Side-chain changes in a minibinder against 4-diphosphocytidyl-2C-methyl-D-erythritol synthase

The target is 4-diphosphocytidyl-2C-methyl-D-erythritol synthase from Hyphomicrobiales.

Target sequence: MTTAIQVAAVLLAAGSSERFGRENKLLAEIGGEPLLRRVARAVIAAGLSDVVVVTGHQQGCCRGALEGLAVRFVHNSAWPHGMGTTIAAGIDALHPDCKGAFIVPTDMPNLTSALFARLWAAFDASGGSDVVFPVTSAGEQRNPVLWPQAYFPDLRSLSGATGAKTLLLKHAAQSHSVPLGSDEEAADIDTLADLAGIRREPRTL

Starting binder sequence: MRRLLIEKGDVTLDVTARRRGGNVVIHWDQRQAGEPPKIQDFVYAAADPGQRRHALGLVQSLIDYVRRQLA

Structure prediction before any mutation:
Amino acid sequence: MTTAIQVAAVLLAAGSSERFGRENKLLAEIGGEPLLRRVARAVIAAGLSDVVVVTGHQQGCCRGALEGLAVRFVHNSAWPHGMGTTIAAGIDALHPDCKGAFIVPTDMPNLTSALFARLWAAFDASGGSDVVFPVTSAGEQRNPVLWPQAYFPDLRSLSGATGAKTLLLKHAAQSHSVPLGSDEEAADIDTLADLAGIRREPRTL
Amino acid sequence: MRRLLIEKGDVTLDVTARRRGGNVVIHWDQRQAGEPPKIQDFVYAAADPGQRRHALGLVQSLIDYVRRQLA
């Protein structure tokens, strides 16, 4: 019998990185390591029951970036239709006994296993009923969001370019925010300038 | 290379394992008429017994679930 409610992670690795120029930002390296691999390692270190990587654009290269890691891959052929399809594909692949899932954007270089552990602990304390997410010092919601199994049908029905933000706002009364250790934990990369900033101040796990 | 094939009614599940460099890839191909195919790969480092146990355990749990649904 486990002491914590079983949860998985869905890593969103299907997008084309349009604002990042011609390169796939998930394959861009920080300290010799692809961004995607850096994020995946932090998630794996959290000790989740299942780590699902949803691929799309350049799936072969993304899979190669994760060589040797204990993950599974789901290809979302609908990836050009938007993030909602990627989330839905990941949720659809989860084990039916899964009680909750992190939805993890993979453009967040500073995610740590400690952050996942704090979110997981809050979820477990709620008996697996609360939607759990980190919040900045200014009170702004950030990723990754931990969704209870009860919301999987809604996540599975997502479509188009929008993520789960509308669904999160709809269920605000059933949510629990967890302070970030620092706002930088939840920083993301959108442009080459963002990446250059991270390379000058690298963070290791 | 190890293979499991389950066929019952309009459902097929084809699970194969193959070595790819330093990894083992377990390919999951599940199909049912009228539904999109569920295609997945489970990957583990061949030299890591812990990764192997985790991946095989998850795969077996999912196989057992499919078998129960078809019973």

All structures and binding effects here are computed rather than measured, so they may be mistaken.

With K8S, the predicted affinity of the starting binder for the target falls. Binder K8, on strand 1, has no lasting contact with the target, and the serine candidate cannot be placed reliably, so the contacts do not explain the loss. The starting design remains the current lead.

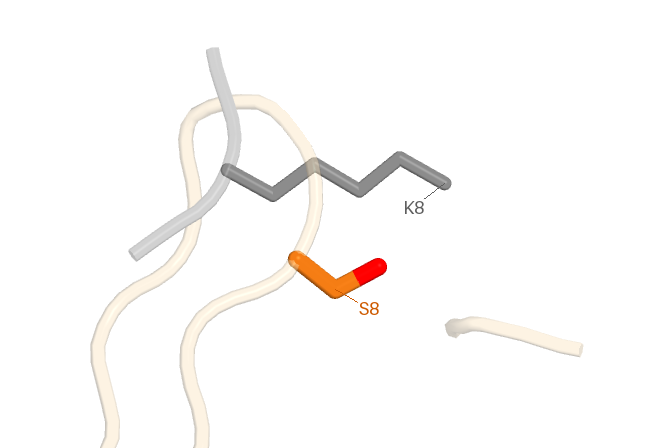
K8S, with no target residue near enough to draw; close-ups show the old side chain in gray, the new one in orange and target residues in blue. Dashes in these pictures mark polar contacts in a single prediction; the discussion ignores those that don't recur across predictions.

Introduced into the current lead, L62F produces a large gain in predicted binding. On binder helix 1, leucine rests against target H95, whereas phenylalanine also reaches target R72 and L94. The broader ring probably fills this patch more fully. Elsewhere, binder S61 gains a backbone hydrogen bond with target H95, and binder Q40 leaves target V74. This candidate becomes the current lead.

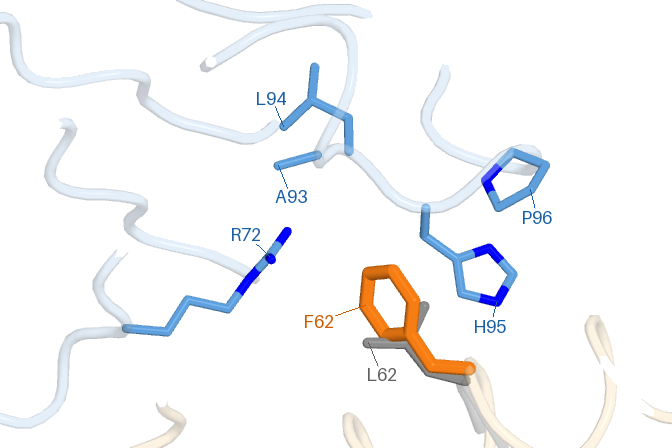
L62F beside target R72, L94 and H95.

Q51Y, within the binding region of helix 1, is predicted to strongly disfavor binding. Binder Q51 lies against target A70, and with tyrosine there is no dependable model of the complex. The site may suit the slender, polar glutamine more than a rigid ring. Q51 stays.

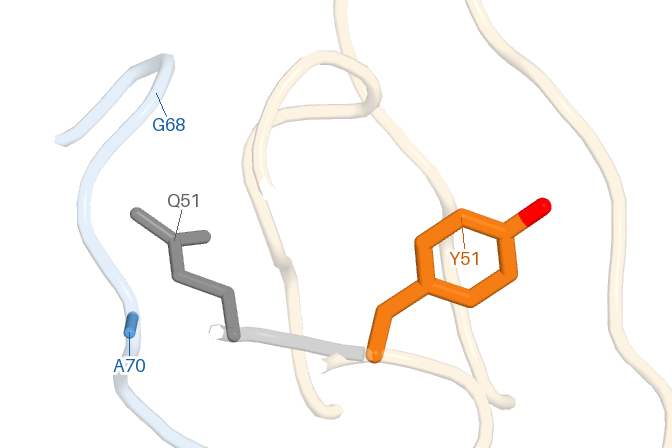
Q51Y overlaid on the earlier pose, with target G68 and A70.

The F42E candidate loses much of its predicted affinity. Binder F42, on strand 4, lies against target R72. Glutamate might seem a natural partner for arginine, yet no convincing bound arrangement emerges. The likely inference is that a packing surface matters more here than an opposite charge. The lead keeps F42.

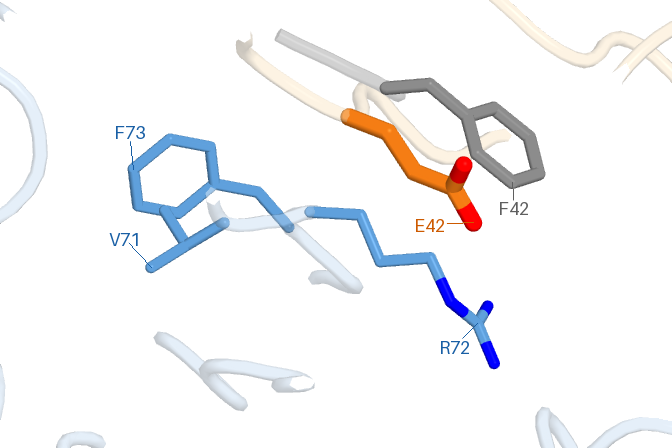
F42E overlaid on the earlier pose, with target V71, R72 and F73.

What is modeled next is N23F, and it appears to impair binding. On binder strand 3, asparagine donates a hydrogen bond to target E67. Phenylalanine trades this for packing against target E67 and G68, probably a poor exchange beside an acidic residue. The backbone hydrogen bond between binder V43 and target V71 also disappears, as does a close approach of like charges between binder R20 and target R63. The mutation is dropped.

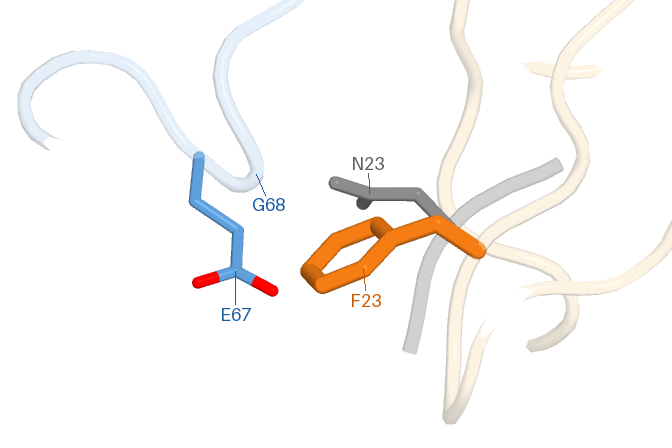
N23F beside target E67 and G68.

With N23D, the predicted affinity falls steeply, and the binder has no well-defined placement. Aspartate is about the size of asparagine, but it lacks the donor amide and would bring a negative charge toward target E67. Both substitutions thus suggest a need for a neutral hydrogen-bond donor. N23 stays.

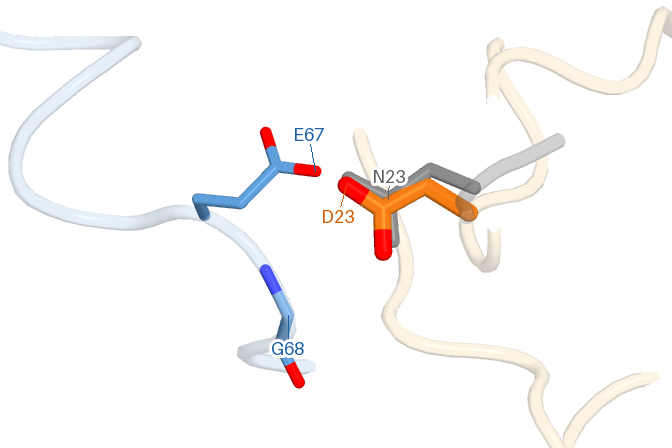
N23D overlaid on the earlier pose, with target E67 and G68.

Introduced into the current lead, Q40K produces a large loss in computed binding. Binder Q40, on strand 4, forms a hydrogen bond with target R72. The lysine candidate yields no reliable complex, plausibly because a neutral acceptor gives way to a positive charge beside arginine. The lead is unchanged.

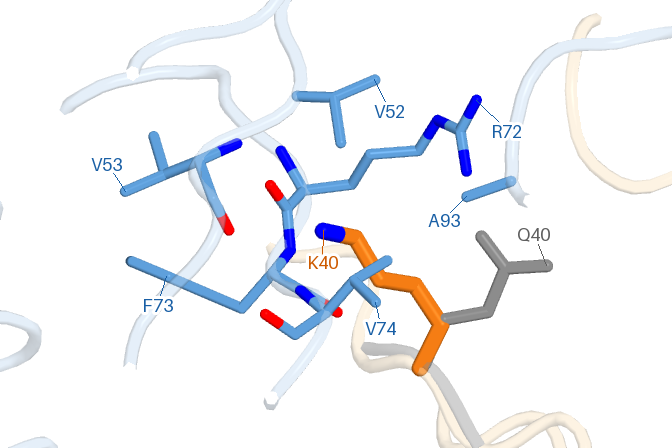
Q40K overlaid on the earlier pose, near target R72, F73 and V74.

The pair F42L/H54R, within the binding region, is predicted to strongly disfavor binding. On strand 4, leucine still meets target R72, though it offers less surface than phenylalanine. On helix 1, histidine touches target S49 and hydrogen-bonds to its backbone, while arginine finds no stable partner. Either mutation could be responsible, and neither is kept.

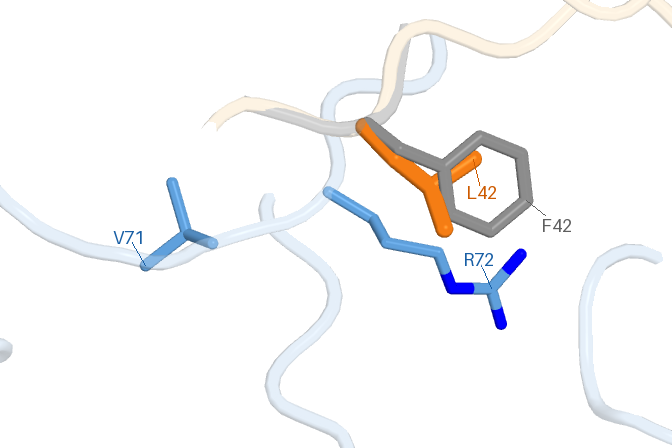
F42L beside target V71 and R72.

The Q40L/A45G candidate loses predicted affinity, and it sits differently on the target. Both positions are on binder strand 4. Leucine cannot make glutamine's hydrogen bond to target R72 and instead meets target F133. Alanine grazes target G68, whereas glycine holds no persistent contact. The two effects cannot be separated, and the lead stands.

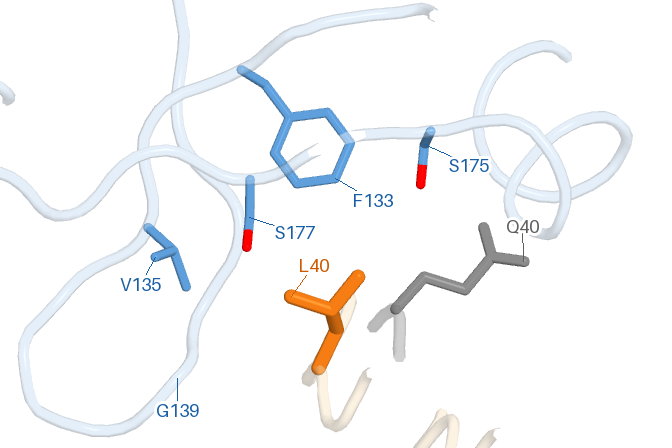
Q40L with the old binder overlaid on the new pose, near target F133, V135 and S177.

Modeled together, R20Q/H54Y appear to enhance binding. On binder strand 2, R20 holds a positive charge near target R63, while the neutral glutamine only brushes that residue. On helix 1, tyrosine preserves histidine's packing and hydrogen bond at target S49 and extends to target A70. Reduced repulsion, wider packing or both could account for the gain. Both mutations enter the current lead.

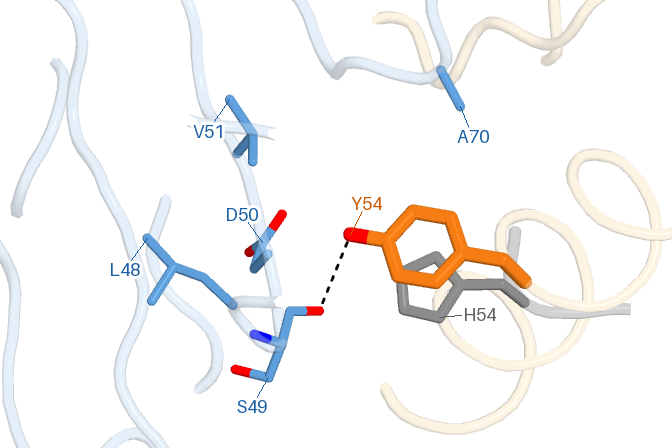
H54Y beside target S49, D50 and A70.

With Q51A, the expected affinity falls sharply. In this lead, binder Q51 hydrogen-bonds to the backbone of target G68 and lies against target A70. Alanine loses the bond and scarcely reaches A70. Since tyrosine also fares badly, bulk alone seems an incomplete explanation, and glutamine's reach and amide probably both matter. Q51 is retained.

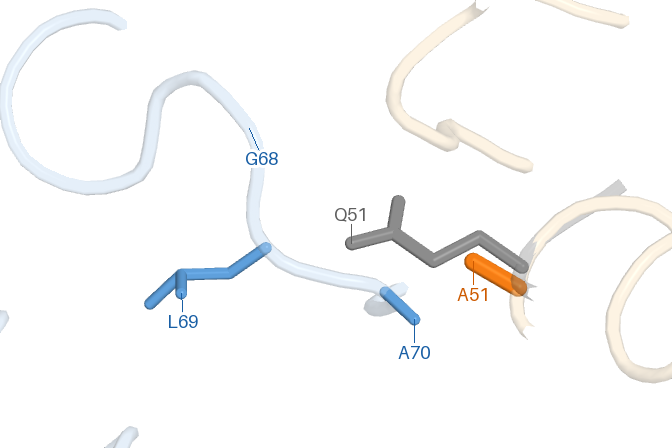
Q51A beside target G68, L69 and A70.

Introduced into the current lead, V25Q/Q51F produces a large loss in predicted binding. Binder V25, on strand 3, has only a glancing contact with target R63, while Q51 engages target G68 and A70. The candidate cannot be positioned with confidence. Loss of the amide at 51 would fit the other results there, but V25Q may contribute. Neither is carried forward.

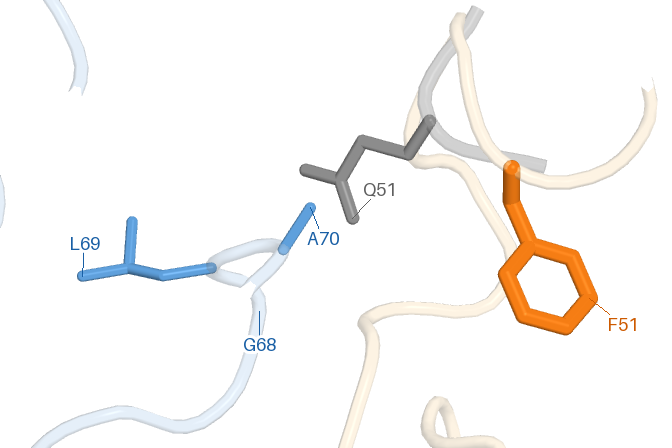
Q51F overlaid on the earlier pose, with target G68, L69 and A70.

F62L, which returns leucine to the binding face of helix 1, is predicted to strongly disfavor binding. Phenylalanine spans target R72, L94 and H95, and without it no trustworthy complex is obtained. This mirrors L62F and supports the value of the ring in a changed background. F62 stays.

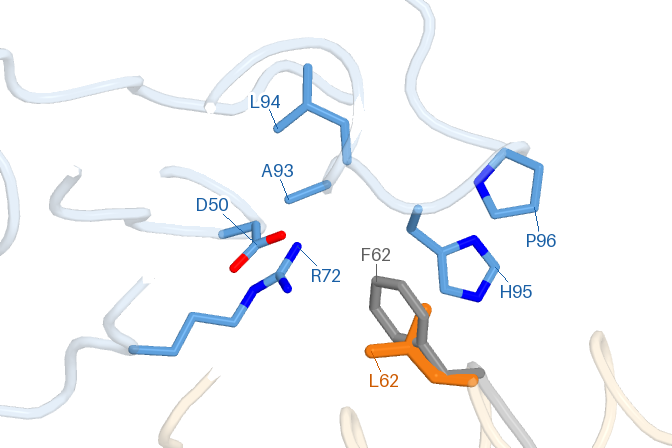
F62L beside target R72, L94 and H95.

The Q40S candidate gains predicted affinity. On strand 4, serine retains a hydrogen bond to target R72 and now also nestles against it. Binder K38 gains a hydrogen bond to the backbone of target D92, and binder Y65 comes against target H95. A shorter neutral side chain may let the surfaces settle closer together. This candidate becomes the current lead.

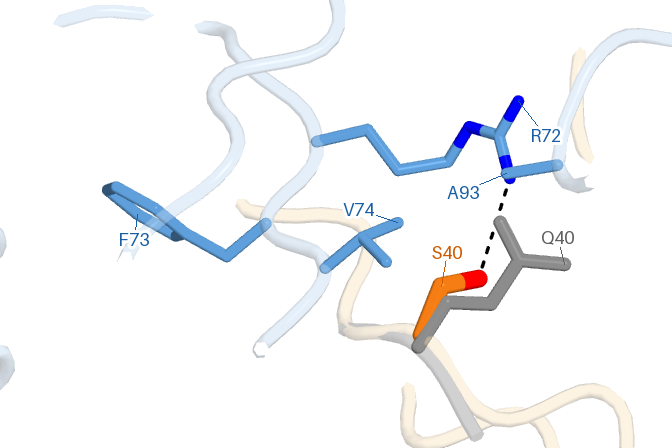
Q40S beside target R72, F73, V74 and A93.

What is modeled in this case is S40E, and it appears to impair binding severely. Serine both touches and hydrogen-bonds to target R72, while glutamate leaves the binder without a credible placement despite its complementary charge. Taken with lysine, this suggests that position 40 poorly accommodates a long, charged side chain of either sign. S40 is kept.

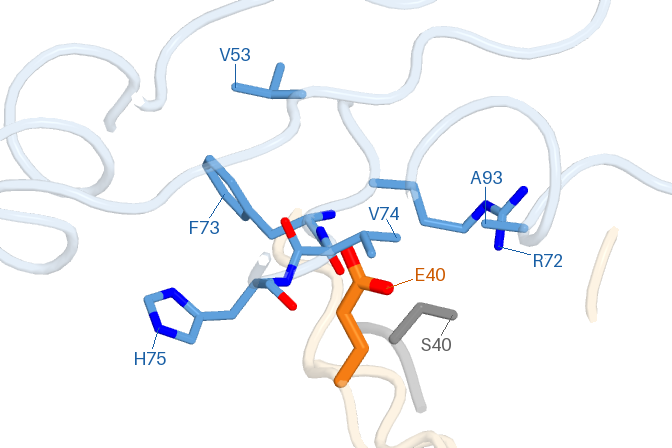
S40E overlaid on the earlier pose, near target R72, V74 and A93.

The best design overall carries R20Q/Q40S/H54Y/L62F. Its predicted binding is far better than that of the start, and its interface is modeled with confidence.

Final binder sequence: MRRLLIEKGDVTLDVTARRQGGNVVIHWDQRQAGEPPKISDFVYAAADPGQRRYALGLVQSFIDYVRRQLA

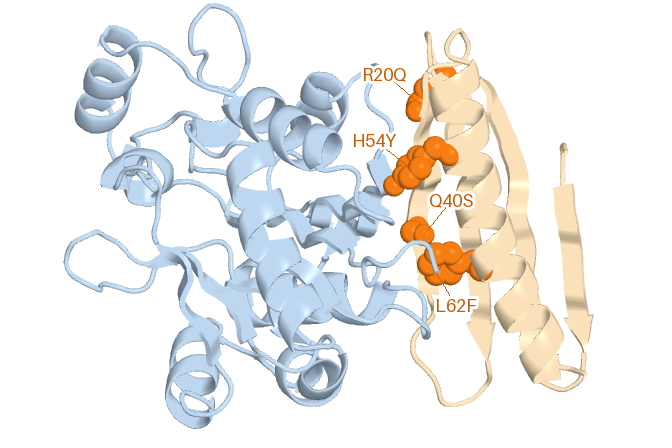
The whole final complex, with the target in pale blue, the binder in pale orange and side chains that differ from the start as orange spheres.

Against this target, the predictions favor an interface carried by binder strand 4 and helix 1. The strand pairs backbone to backbone through D41 and V43 with target F73 and V71, and binder D41 adds a salt bridge to target R63. Around target R72, the preferred binder side chains are a small, neutral hydrogen-bonding one at 40 and aromatic rings at 42 and 62, the latter also covering target L94 and H95. Neutral amides are favored at binder positions 23 and 51, facing the target loop from E67 to A70. Binder Y54, against target S49 and A70, and a neutral Q20 are supported as a pair.

The predictions argue against lysine or glutamate at binder position 40, acids at 23 or 42, rings at 23 or 51, and shrinking the side chains at 51 or 62. They also favor keeping binder K8, for reasons the contacts do not reveal. Near target R72, close fit and neutral hydrogen bonding appear to serve better than an added opposite charge.